Q: What surface does this nanobody cover on the bacterial toxin RelE?
Target: MYSVLYTREAKESIGRLSLKKKRQIKAAVERIACNPAIGKYLTGDLKGLLSYRSGDYRIIYRIYHKEITVIIVTVAHRKDVYK
Starting nanobody: QVQLVESGGGLVQAGGSLRLSCAASGRTISGYDVGWFRQAPGKEREFVAVVEGGGGDTDYAHSVKGRFTISRDNAKNTVYLQMNSLKPEDTAVYYCAVINLIGPIGNRKYWGQGTQVTVSS

Co-folded model of the target and the binder:
Amino acid sequence: MYSVLYTREAKESIGRLSLKKKRQIKAAVERIACNPAIGKYLTGDLKGLLSYRSGDYRIIYRIYHKEITVIIVTVAHRKDVYK
Amino acid sequence: QVQLVESGGGLVQAGGSLRLSCAASGRTISGYDVGWFRQAPGKEREFVAVVEGGGGDTDYAHSVKGRFTISRDNAKNTVYLQMNSLKPEDTAVYYCAVINLIGPIGNRKYWGQGTQVTVSS
Repeated sequence: MYSVLYTREAKESIGRLSLKKKRQIKAAVERIACNPAIGKYLTGDLKGLLSYRSGDYRIIYRIYHKEITVIIVTVAHRKDVYK
Repeated sequence: QVQLVESGGGLVQAGGSLRLSCAASGRTISGYDVGWFRQAPGKEREFVAVVEGGGGDTDYAHSVKGRFTISRDNAKNTVYLQMNSLKPEDTAVYYCAVINLIGPIGNRKYWGQGTQVTVSS
């Protein structure tokens, strides 16, 4: 399993969630830690980042293979982009 | 600084089709979510469709689902909206927007200038 670290933005985004949604995100992060390749690579300016979907949320993260570490960059609700 | 130019709008009869294009310059948009929005006179701007940067997943407003298709061509730095079975209620100015999920909330969207779509009965 990869170690998991969170940016300040990710901690703040997760902190605003209900307990049920926090548990959902924790489960998704554990899946990422077990197999970081399950996300989809972003391109262009966002090259090097991955996106993983959990229900209505997307988890944006970066893999550091040498350090066996995943950094969770942000968690966004899918509907936030609709407004 | 990204610049977005929508094109492909015009006048079409109900039941017809149009294909909108959103061409980006100044910055590659391939990693970002890109959406289409529309604003009819006297109404608030509303979501139409989005194509996600990671893997190309799409979503649609209920009112257009099954009739509109969003797609992207990263080699051309362009996003399209294929609009079929058009109805008079689809009449609006259509805008594309590049959506950045990373960074301050106030800088999440960059908008184009819009293209007019008019659907006559």

A: With both chains numbered sequentially, it covers the target's Lys40–Leu49 loop, strands bearing Arg53 and Arg58, and the tail around Val81 and Tyr82. All structures and binding outcomes here are computed, not measured.

Q: The binder's Gly31, in CDR1, hydrogen-bonds through its backbone to the target's Thr43. What does Gly31 to Ser do?

A: It comes out behind in the prediction, with no reliable pose. This spot may need glycine's small size or flexibility.

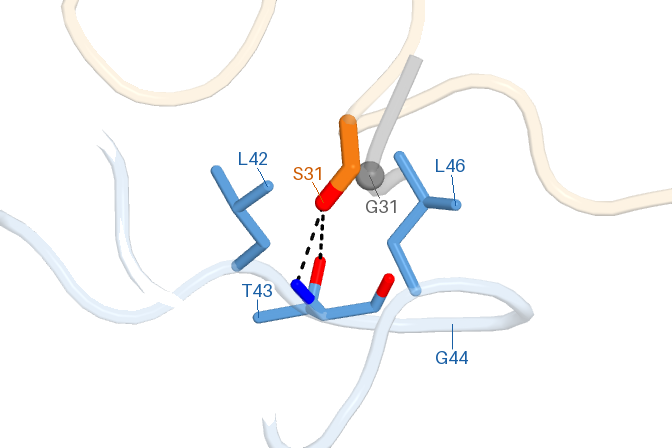
Gly31 to Ser near Thr43 and Leu46, with the old side chain gray, the new orange and target residues blue. The close-ups each come from a single predicted structure, whose polar contacts are dashed; the text goes by what most predictions agree on, which may be fewer bonds.

Q: What about Ile105 to Arg, where CDR3 has no stable target contact?

A: This variant is predicted to bind better and becomes the incumbent. Arg105 finds no stable partner either, and the binder's Leu101 leaves the target's Val81, so contacts don't explain the gain.

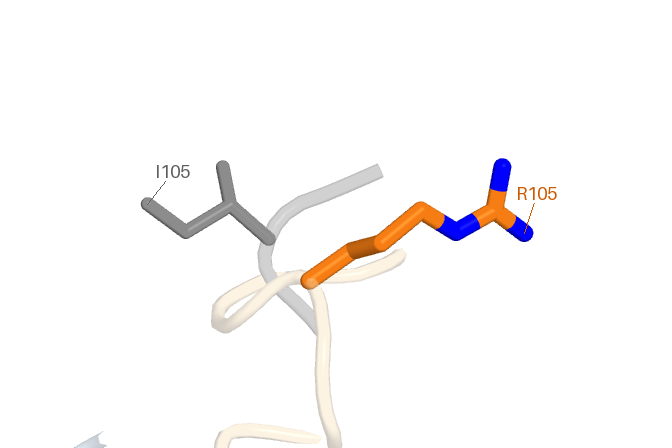
Ile105 to Arg, with the old binder overlaid on the new pose and no target residue close enough to draw.

Q: Gly54 in CDR2 grazes the target's Lys40, Tyr41 and Leu42; Gly106 in CDR3 grazes Glu9. What if both become Ser?

A: A much weaker binder is expected. Ser54 remains peripheral and Ser106 loses Glu9. Either replacement might restrict a loop's shape.

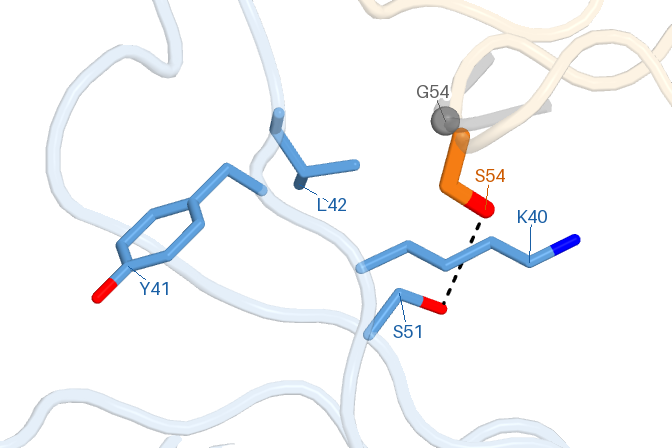
Gly54 to Ser beside the target's Lys40, Tyr41, Leu42 and Ser51.

Q: In the incumbent, Gly31 skims the target's Leu42, Thr43 and Leu46. How does Gly31 to Ser fare here?

A: It falls far behind in the prediction, although Ser31 hydrogen-bonds to Thr43 and rests against Leu46. Those contacts perhaps cannot repay the crowding or backbone strain.

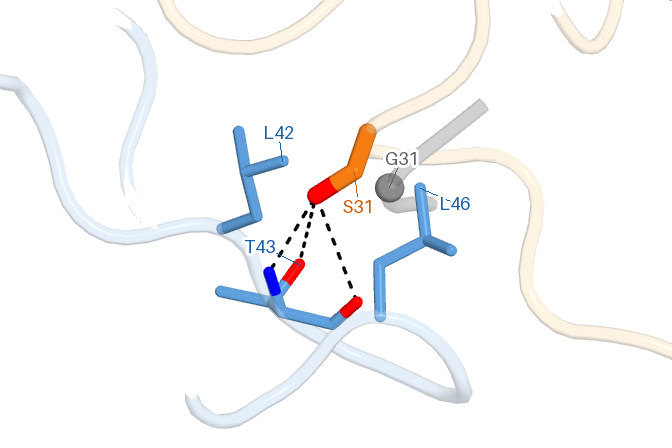
Gly31 to Ser beside the target's Leu42, Thr43 and Leu46.

Q: And Gly54 to Ala with Pro104 to Glu? The glycine brushes the target's Lys40 loop, the proline Glu9.

A: Predicted binding is about level, and the incumbent stays. Both new residues touch the target only lightly, which may explain the tolerance.

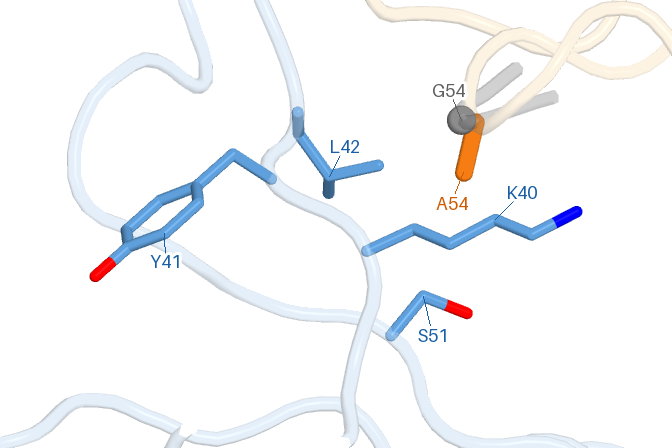
Gly54 to Ala near the target's Lys40, Tyr41, Leu42 and Ser51.

Q: In CDR3, Ile102 lies against the target's Ile60 and Val73, and Asn107 hydrogen-bonds to Asp80's backbone. What about Ile102 to His with Asn107 to Glu?

A: The pair is predicted to bind far worse. His102 meets Leu46 and Ile60, while Glu107 loses the bond. A bulky polar ring among hydrophobic residues, or an acid near Asp80, could be responsible.

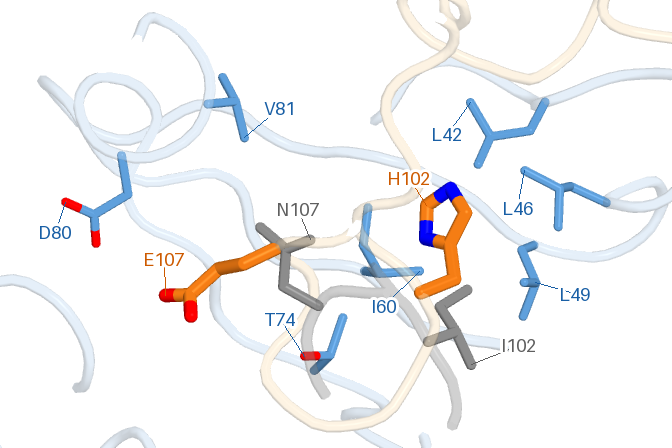
Ile102 to His and Asn107 to Glu, with target residues including Leu46, Ile60 and Asp80.

Q: Suppose that same Ile102 becomes Ser, and Gly103, which grazes the target's Glu9, becomes Lys?

A: This comes out ahead in the prediction, and both replacements are kept. Ser102 skims the hydrophobic patch and Lys103 brushes Thr74. The binder's Leu101 trades Ala76 for Arg58 and Ile60, and its Asp57 pairs with Lys40. CDR3 may settle better, though neither replacement is isolated.

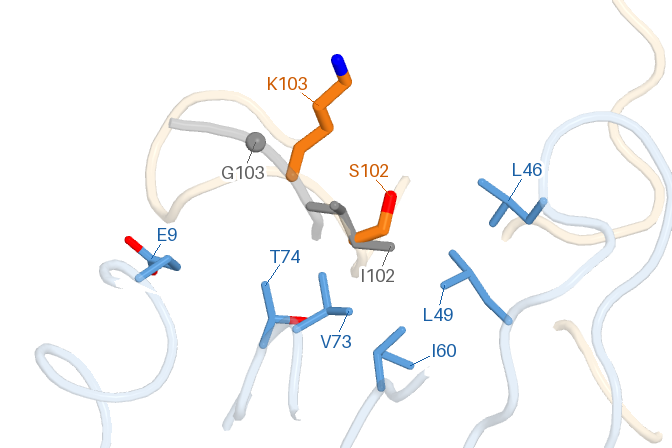
Ile102 to Ser and Gly103 to Lys, with target residues including Ile60, Val73 and Thr74.

Q: Pro104 now rests against the target's Glu9, and Gly55 in CDR2 grazes Lys40. What follows from Gly55 to Ala with Pro104 to Ser?

A: The variant is expected to be much weaker. Ala55 presses against Lys40, while Ser104 only brushes Glu9. Crowding in CDR2 or a looser CDR3 could account for it.

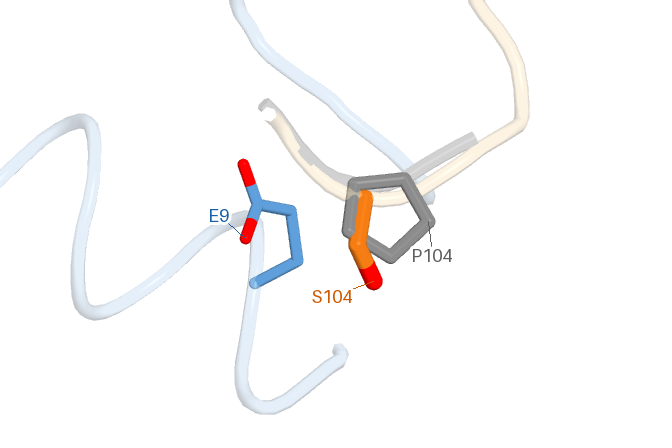
Pro104 to Ser beside the target's Glu9.

Q: Asp33 in CDR1 forms a salt bridge with the target's Arg58. What does Asp33 to Tyr do?

A: It is predicted to bind far worse, and no pose is trustworthy. Tyrosine removes the complementary charge and adds bulk, and probably one or both matter.

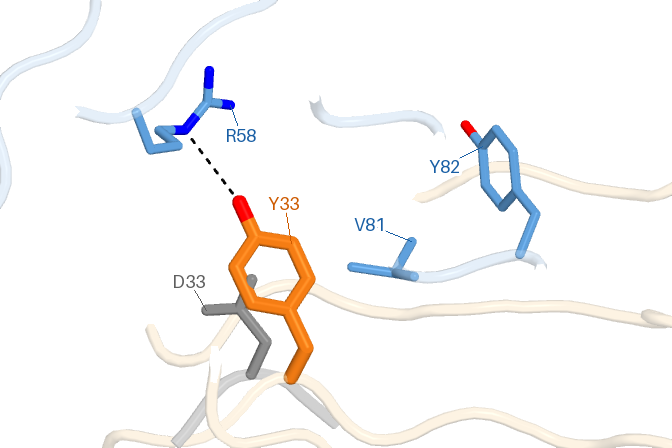
Asp33 to Tyr near the target's Arg58, Val81 and Tyr82.

Q: The binder's Arg27 forms a salt bridge with the target's Asp45, and its Asn100 lies against Leu46. What about Arg27 to His with Asn100 to Asp?

A: A stronger binder is expected, making this the incumbent. His27 hydrogen-bonds to Asp45, Asp100 eases off Leu46, and the binder's Asp57 loses Lys40. Its Thr28 gains contact with Gly44 and backbone hydrogen bonds to Asp45. A closer CDR1 fit may outweigh the lost salt bridges, though the replacements share the credit.

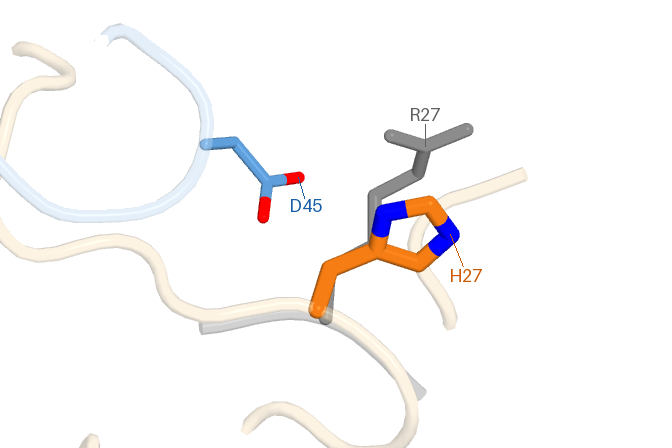
Arg27 to His beside the target's Asp45.

Q: Ser30 hydrogen-bonds to the target's Thr43 and Gly44's backbone. How does Ser30 to Arg fare?

A: It comes out far behind in the prediction. Arg30 touches both without those bonds, and the binder's Thr28 and Tyr32 lose theirs to Asp45. The long side chain seems to disturb CDR1's fit.

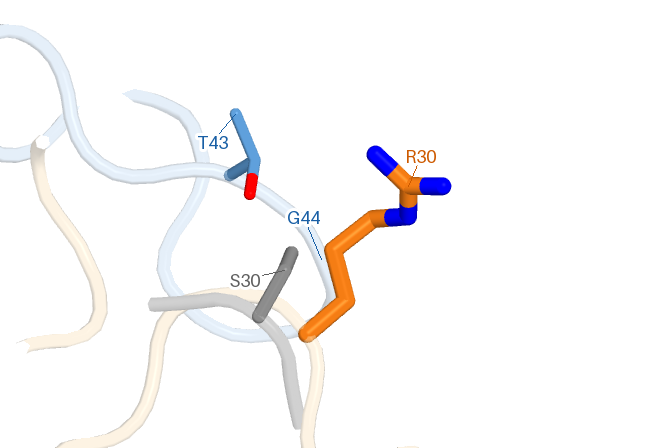
Ser30 to Arg beside the target's Thr43 and Gly44.

Q: Gly31 still skims the target's Thr43 loop. Leu101 lies against Arg58 and Ile60, its backbone bonded to Thr74. What about Gly31 to Thr with Leu101 to Phe?

A: The variant is predicted to bind far worse and has no dependable pose. Both replacements add bulk, and either could cause crowding.

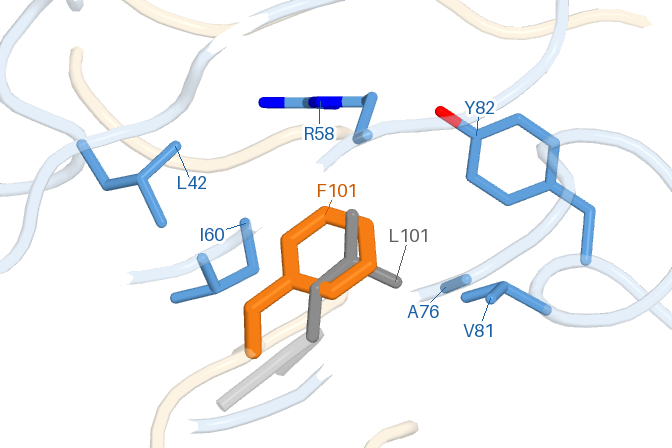
Leu101 to Phe among target residues including Arg58, Ile60 and Ala76.

Q: And Asp57 to Ser with Ile99 to Met? The aspartate grazes the target's Arg53; the isoleucine sits against Val81.

A: A much weaker binder is expected. Ser57 has no stable contact, and Met99 reaches Asp80 as well as Val81. The binder's Leu101 loses Ile60 and its Pro104 loses Glu9, suggesting that CDR3 shifts. Removing an acid near Arg53 may also hurt.

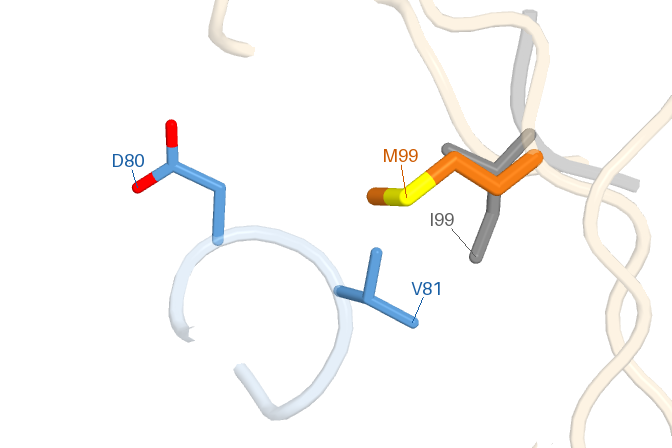
Ile99 to Met beside the target's Asp80 and Val81.

Q: Tyr32 hydrogen-bonds to the target's Asp45 and lies against Leu46, while Ser30 bonds to Thr43 and Gly44. What about Tyr32 to Phe with Ser30 to Arg?

A: It lands far behind in the prediction, without a reliable pose. Both hydroxyls disappear, but Arg30 alone is already costly, so phenylalanine's effect is unclear.

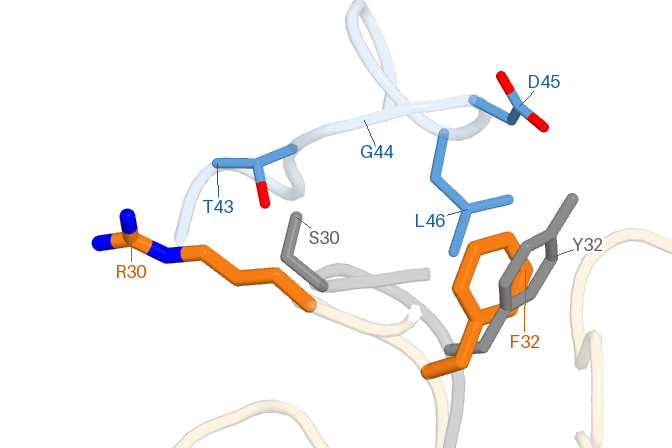
Tyr32 to Phe and Ser30 to Arg near the target's Thr43, Gly44, Asp45 and Leu46.

Q: Arg105 now bonds through its backbone to the target's Glu9 and lies against Arg16, despite their like charges. What does Arg105 to Tyr do?

A: It is predicted to bind worse. Tyr105 moves to Asp80, losing both contacts, and the binder's Tyr32 loses its Asp45 bond. Arginine may better suit a region flanked by Glu9 and Asp80.

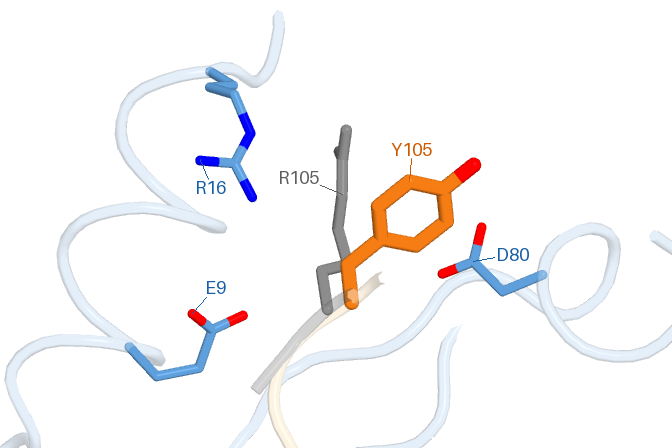
Arg105 to Tyr near the target's Glu9, Arg16 and Asp80.

Q: What if that arginine beside Arg16 becomes Glu, and Gly31, skimming the target's loop, becomes Arg?

A: The prediction puts this far behind. Glu105 forms a salt bridge with Arg16 but approaches the like-charged Asp80. Arg31 presses against Leu42 and Thr43, while the binder's His27 loses Asp45. Repulsion or displacement of CDR1 could explain it.

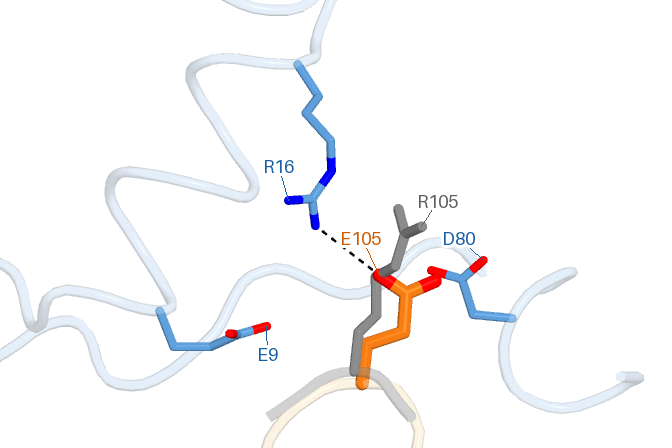
Arg105 to Glu near the target's Glu9, Arg16 and Asp80.

Q: Which design is best overall?

A: The incumbent carrying His27, Asp100, Ser102, Lys103 and Arg105, which has a confidently modelled interface and is predicted to bind far better than the start: QVQLVESGGGLVQAGGSLRLSCAASGHTISGYDVGWFRQAPGKEREFVAVVEGGGGDTDYAHSVKGRFTISRDNAKNTVYLQMNSLKPEDTAVYYCAVIDLSKPRGNRKYWGQGTQVTVSS

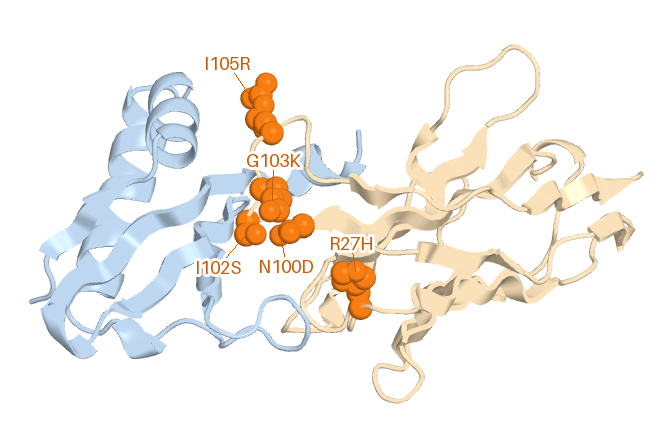
The final complex, with the target pale blue, the binder pale orange and changed side chains as orange spheres.

Q: What does this target want from a binder?

A: Along the target's Thr43–Leu46 loop, the predictions favor a close-fitting CDR1, with hydrogen bonds from His27, Thr28, Ser30 and Tyr32, and glycine at 31. The target's Arg53 and Arg58 suit acids, supplied by Asp33 and Glu52.

The favored design sets Leu101 against the target's Arg58 and Ile60, Ile99 against Val81, and Phe37, Phe47, Val50 and Asp59 around Tyr82, though most of these go untested individually. Its CDR3 has a small residue at 102 and arginine at 105, with Arg108 bridging the target's Glu9 and Asp80.

The predictions argue against bulk at binder positions 30 and 31, replacing Asp33 with an aromatic and, less certainly, placing acids near the target's Asp80. An added contact is no sure gain if the surrounding loop loses its fit.